# Side-chain replacements in a nanobody against a Thiomicrospira cupin

The surface this nanobody covers is a stretch of strands and an adjoining loop, where nonpolar side chains sit among acidic ones. It belongs to a cupin domain-containing protein from Thiomicrospira. All structures and outcomes here are computational predictions, not experimental measurements.

Target sequence: MARIEVRSDMTEQERIEKRVPHWPVWEKGVSVFPWFYEFEENCYIVEGEAIVMGGGMEPITIKAGDFVTFEEGLTCRWEITQPLKKHYQLG

Starting nanobody: DVQLVESGGGLVQPGGSLRLSCAASESIRGILFLAWYRQGPGEQRELVAVILKSGVTNYADSVKGRFTISRDNAKNMVYLLMSNLRPEDTAVYYCNRGRSAPWGQGTQVTVSS

This is the structural model for those sequences.
């Protein structure tokens, strides 16, 4: 069963070590949309706020400063509640 | 931080109804979701109902059609209307804004003949 993991404690140094600032950027305004993760995605949220409904019942809240891992095979629904910007890496 | 206090539990016969209440110490208007969880004897805590800021709801399969979650942003209240109760619904019920937030004391629901 595909999962979403959230870390809210990632430091700037850890982001530099992972080369997060070099990852591609994705941005999306307030919206609701389905998504399927064909590959695992790791991302760092630069700004914004969202709710993600994955395969389980409990929503995952996402905000600036969070580092999020979406497991391969996840089908989910995004509700972006404040315009969101993230750096992401597949695979 | 927002404190959530559960109430409205009690002893009820199978087939009966109860409404649980969850009073928030601060505005819930900006909280992205609120949920009811329950923990039966010797069991892990499970999520039973969710209501999003948008008003969208979701329910565990075991309670679909019998439980209704609602939120009243003006009164800072979350409710769980439980109907057609079964012995399996016996648990301590908790209101929370996610598993990582502090838990309240809960309210006991006992369904017994």
């Amino acid at each position: 069963m595909a999962r979403i993991e959230v870390r809210s404690d990632m430091t700037e140094q850890e982001r530099i070590e992972k080369r997060v600032p070099h990852w591609p950027v994705w941005e999306k305004g307030v919206s609701v949309f389905p998504w399927f993760y064909e590959f695992e995605e790791n991302c760092y949220i630069v700004e914004g706020e969202a709710i993600v409904m994955g395969g389980g019942m409990e929503p995952i809240t996402i905000k600036a400063g969070d580092f999020v891992t979406f497991e391969e095979g996840l089908t989910c629904r995004w509700e972006i509640t404040q315009p969101l910007k993230k750096h992401y890496q597949l695979g | 931080d927002v404190q959530l206090v559960e109430s409205g539990g009690g002893l009820v016969q199978p087939g009966g109804s109860l409404r649980l209440s969850c009073a928030a110490s601060e505005s819930i208007r900006g909280i992205l979701f609120l949920a009811w969880y329950r923990q039966g004897p010797g069991e892990q805590r499970e999520l039973v109902a969710v209501i999003l800021k948008s008003g969208v709801t979701n329910y565990a399969d075991s309670v679909k059609g019998r439980f209704t979650i609602s939120r009243d942003n003006a009164k800072n209240m979350v409710y769980l209307l439980m109907s057609n109760l079964r012995p399996e619904d016996t648990a301590v019920y908790y209101c929370n804004r996610g598993r990582s937030a502090p838990w309240g004391q809960g309210t006991q629901v006992t369904v017994s003949s």

Residues are numbered sequentially along each chain, not by an antibody scheme. At the start, binder L32 and F33 in CDR1 lie against the target, while V50, L52 and N58 in CDR2 share out target M53, M57 and P59. Binder Y37 and L47 in the framework and R99 in CDR3 meet target E58.

Each design makes replacements in the reference, meaning the best binder so far, and is compared with it.

## N58->D

Q: Binder N58 in CDR2 rests against target M57. What happens when its amide becomes a carboxylate?

A: The modelled interface improves greatly, and this design becomes the reference. D58 lies against target M53 instead. Binder L52 gains contact with target I51 and binder V56 with target V32, while CDR1 loosens its hold on target E49 and T61. The binder seems to settle differently, with CDR2 more engaged, though these contacts do not explain why a negative charge helps.

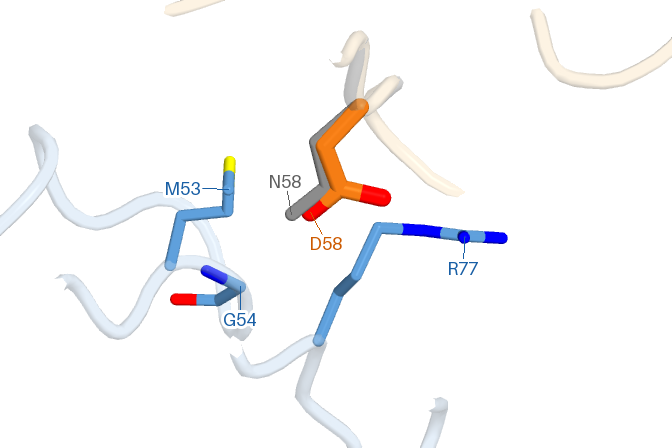
N58->D near target M53, G54 and R77, with the old binder laid onto the new pose, the old side chain gray, the new one orange and target residues blue. These views use one predicted model apiece and draw its polar contacts as dashes; a bond that most other predictions lack is treated as absent in the text.

## S54->L

Q: Binder S54 in CDR2 hydrogen-bonds to target E79. How does a larger, nonpolar leucine fare?

A: It underperforms in silico. L54 touches target V32 and E79 and bonds to E79 through its backbone, while binder L32 picks up target E49, T61 and T81. The added contacts apparently fail to make up for losing a small hydroxyl group beside the carboxylate.

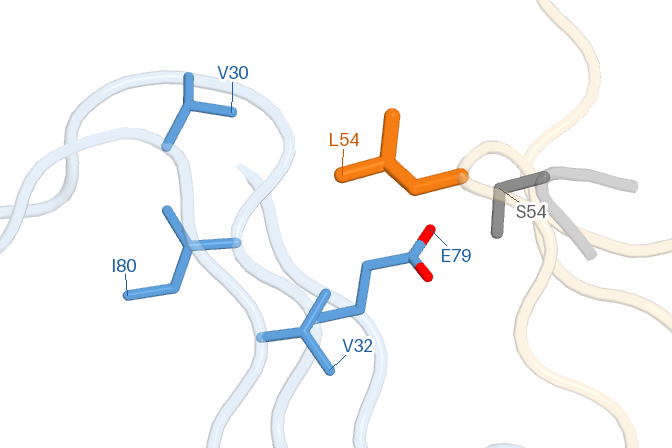
S54->L with target V30, V32, E79 and I80.

## D58->H + R99->K

Q: Binder D58 contacts target M53. Binder R99 lies along target E58, forming a salt bridge and a backbone hydrogen bond. What do histidine and lysine do in their places?

A: The calculation strongly disfavors the pair and finds no reliable placement for the binder. Histidine removes the negative charge, and lysine offers fewer hydrogen-bond donors than arginine. Either could be responsible.

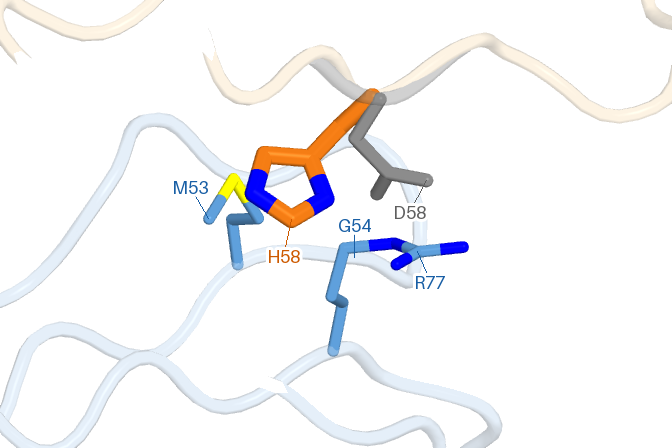
D58->H overlaid on the reference pose, with target M53, G54 and R77.

## F33->L + S54->G

Q: Binder F33 covers target E58 and P59, and binder S54 bonds to target E79. What follows when both shrink?

A: The modelled interface deteriorates sharply, leaving the binder's position uncertain. An aromatic face and a hydroxyl disappear together, so their costs cannot be separated.

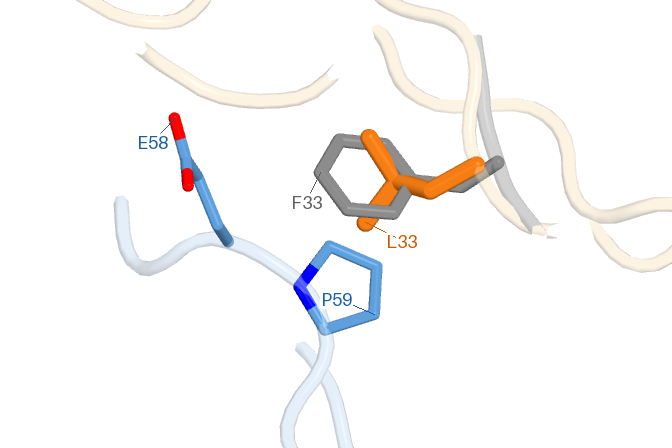
F33->L overlaid on the reference pose, with target E58 and P59.

## D58->P

Q: Binder D58 sits against target M53. How does proline fare next to that methionine?

A: This design underperforms by a wide margin in silico, with no dependable pose. Proline removes both the charge and the backbone NH, which may disturb this end of CDR2.

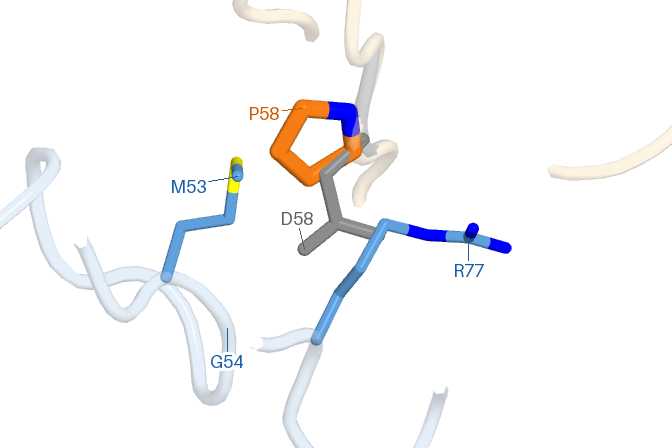
D58->P overlaid on the reference pose, with target M53, G54 and R77.

## V56->R

Q: Binder V56 in CDR2 touches target V32. What does a long, positively charged arginine bring?

A: It is heavily disfavored by the calculation. R56 still touches V32 and even forms a salt bridge with target E79. The contacts alone do not explain the result, but a compact nonpolar side chain may fit here better than a flexible, charged one.

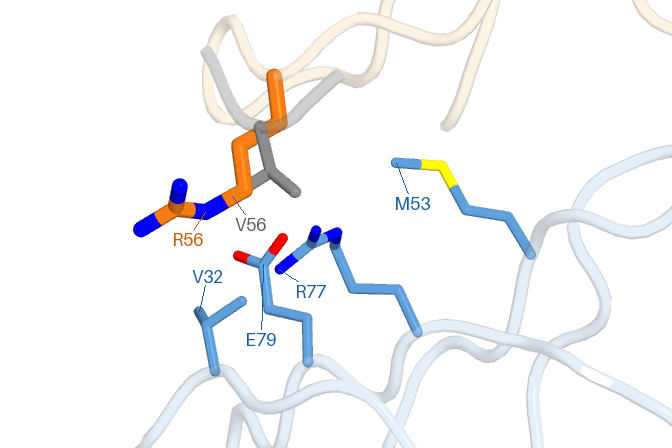
V56->R with target V32, M53, R77 and E79.

## L52->Y

Q: Binder L52 in CDR2 nestles among target I51, M53 and P59. What is the effect of tyrosine?

A: The modelled interface deteriorates severely, and no trustworthy pose emerges. A rigid ring with a polar tip is probably a poor match for the nonpolar space that leucine fills.

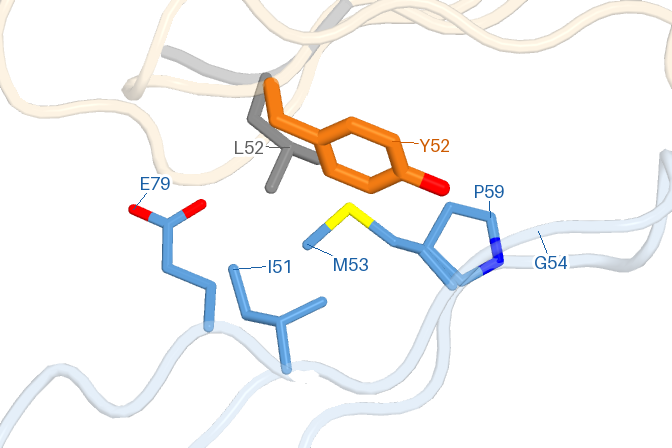
L52->Y with target I51, M53, G54, P59 and E79.

## F33->S

Q: Binder F33 lies over target E58 and P59. How does the design respond to serine there?

A: It badly underperforms in silico, and the binder cannot be placed with confidence. With only one replacement made, the loss traces to position 33. Aromatic rings pack well against proline, and serine presumably leaves target P59 uncovered.

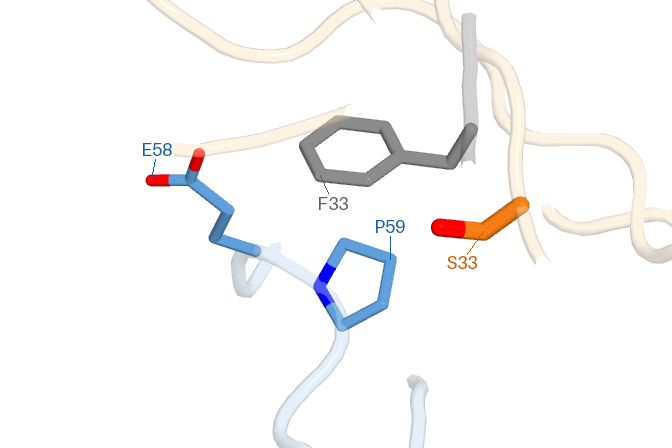
F33->S with target E58 and P59.

## I31->L + L32->R

Q: In CDR1, binder I31 has no consistent target contact, and L32 only grazes target I51 and T61. What do leucine and arginine change?

A: The modelled interface improves, and both replacements enter the reference. L31 still has no consistent partner, but R32 hydrogen-bonds to the backbone of target P59, and binder V50 gains contact with target M53. A long polar side chain may suit position 32 better, although neither replacement is made alone to settle the credit.

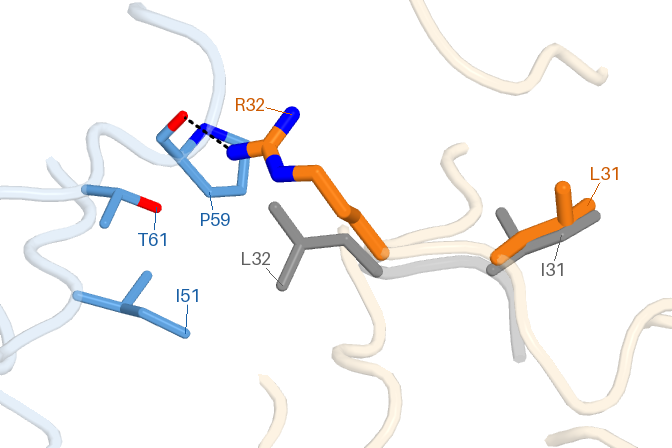
I31->L + L32->R with target I51, P59 and T61.

## F33->V + R99->Y

Q: Binder F33 covers target E58 and P59, while binder R99 pairs with E58. What comes of valine and tyrosine?

A: The calculation disfavors them strongly and yields no credible pose. Valine covers less surface and tyrosine cannot form a salt bridge, so either or both may weaken the predicted hold on this target loop.

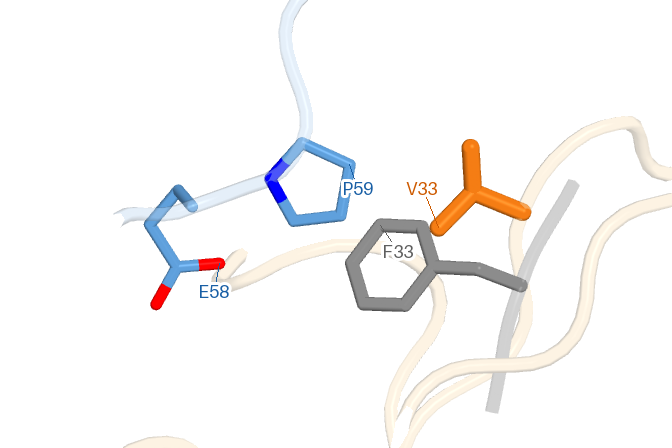
F33->V with target E58 and P59.

## R32->Q + F33->K

Q: Binder R32 bonds to the backbone of target P59, and binder F33 rests on P59 and E58. How do glutamine and lysine compare?

A: In silico they underperform by far, and the pose is unresolved. Lysine could in principle pair with E58, but it lacks a flat face for P59. That explanation agrees with the serine result, though glutamine may contribute too.

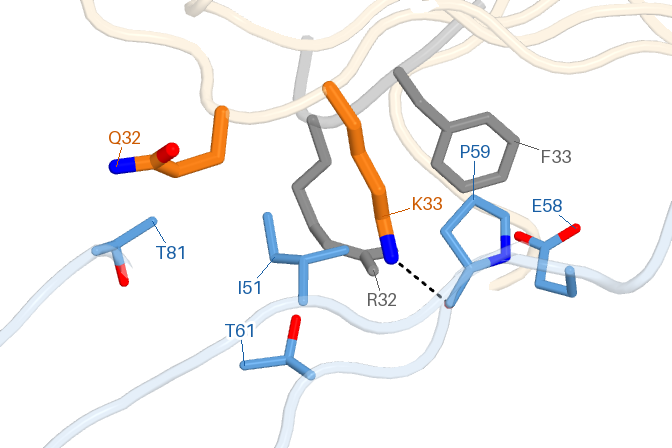
R32->Q + F33->K with target I51, E58, P59, T61 and T81.

## R32->K

Q: Binder R32 donates a hydrogen bond to the target's P59 backbone. What if lysine carries the positive charge instead?

A: The modelled interface is essentially unchanged, and the reference keeps arginine. K32 loses the bond and merely brushes target T61. The bond therefore seems dispensable, which cautions against crediting it for the earlier gain.

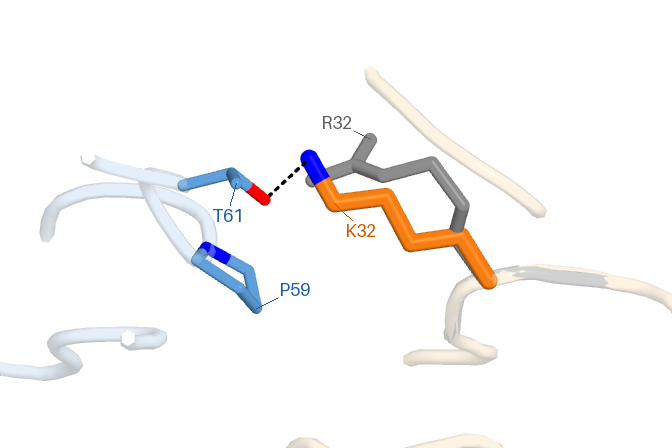
R32->K with target P59 and T61.

## F33->Y + G98->S

Q: Binder F33 contacts target E58 and P59, and binder G98 in CDR3 just reaches E58. What happens when each gains a hydroxyl?

A: The pair is disfavored by the calculation. Y33 stays on P59 and hydrogen-bonds to E58, while S98 remains in marginal contact with E58. That glutamate already has polar partners, so another may add little, but the cost could come from either replacement.

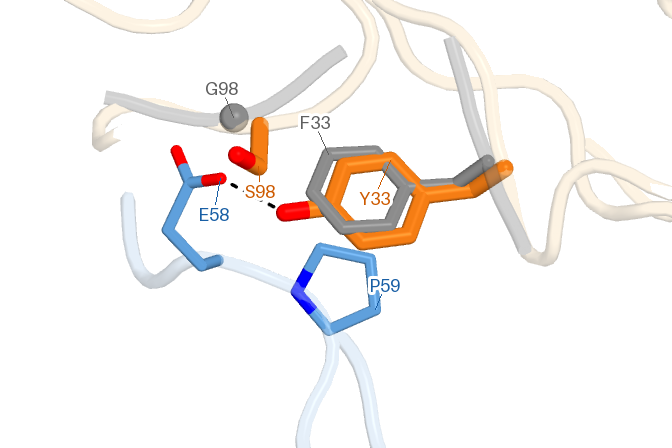
F33->Y + G98->S with target E58 and P59.

## F33->A + R99->K

Q: Binder F33 spans target E58 and P59, and binder R99 forms a salt bridge with E58. Where do alanine and lysine leave the design?

A: The modelled interface deteriorates drastically, with no reliable pose. Losing the ring could be enough to explain this, so it remains unclear whether lysine can stand in for R99.

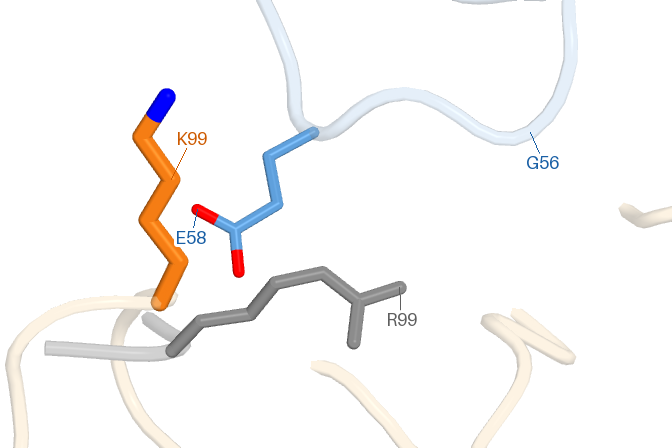
R99->K overlaid on the reference pose, with target G56 and E58.

## L52->F + G98->W

Q: Binder L52 now touches target I51, M53, P59 and E79, while binder G98 skims target E58. How do two aromatic side chains fare?

A: They underperform severely in silico, and the binder finds no convincing position. Crowding at position 52 would fit the tyrosine result, but tryptophan in place of glycine could be just as disruptive.

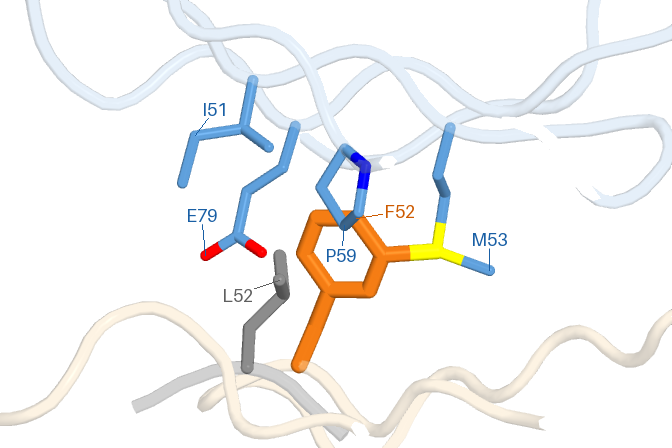
L52->F with target I51, M53, P59 and E79.

## V56->A

Q: Binder V56 lies against target V32 and E79 in this reference. What does trimming it to alanine do?

A: The modelled interface deteriorates. A56 keeps contact with V32 but loses E79. Taken with the arginine result, this suggests that valine has enough bulk to touch both without bringing excess length or charge.

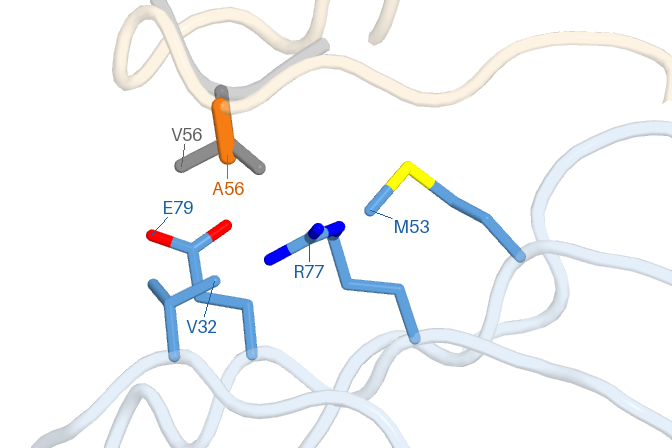
V56->A with target V32, M53, R77 and E79.

## S54->D

Q: Binder S54 hydrogen-bonds to target E79. How does aspartate, another short polar residue, compare?

A: It is strongly disfavored by the calculation, and no dependable pose results. Aspartate cannot ordinarily donate a side-chain hydrogen bond, and its charge probably repels E79.

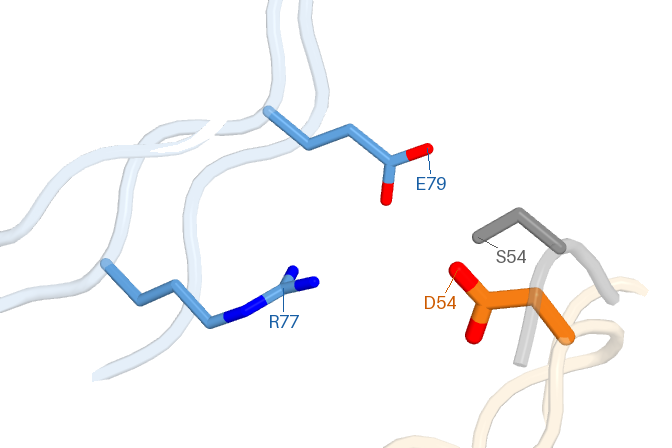
S54->D with target R77 and E79.

## What this target wants from a binder

The best design overall carries I31->L + L32->R + N58->D. It far outperforms the starting nanobody in silico, although its interface is predicted with only moderate confidence.

Final nanobody: DVQLVESGGGLVQPGGSLRLSCAASESIRGLRFLAWYRQGPGEQRELVAVILKSGVTDYADSVKGRFTISRDNAKNMVYLLMSNLRPEDTAVYYCNRGRSAPWGQGTQVTVSS

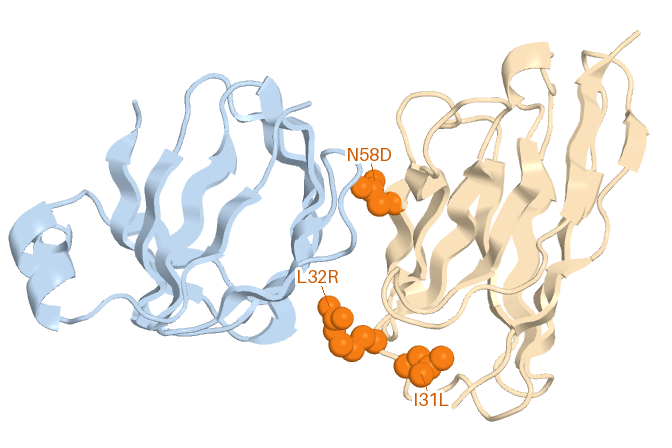
The whole final complex, with the target pale blue, the binder pale orange and the side chains that differ from the start as orange spheres.

Around target E58 and P59, the predictions favor phenylalanine at binder position 33. Every design that changes it does worse, though only serine is tried alone. Binder R99 and Y37 supply the polar partners for E58 and are reasonable to keep, bearing in mind that R99 is only replaced alongside other residues and Y37 is never replaced.

On target I51, M53 and P59, the predictions favor leucine at binder position 52, supported by the untested V50. Aspartate at binder position 58, against M53, gives the clearest single gain. Near target V32 and E79, they favor a small hydrogen-bond donor, serine, at binder position 54 and a compact nonpolar valine at 56. Binder position 32 is more tolerant, accepting arginine or lysine alongside L31.

The calculations argue against a small side chain at binder position 33, an aromatic ring at 52, leucine or an acid at 54, arginine or alanine at 56, and proline at 58. They also show that a new salt bridge or hydrogen bond is no guarantee of stronger predicted binding.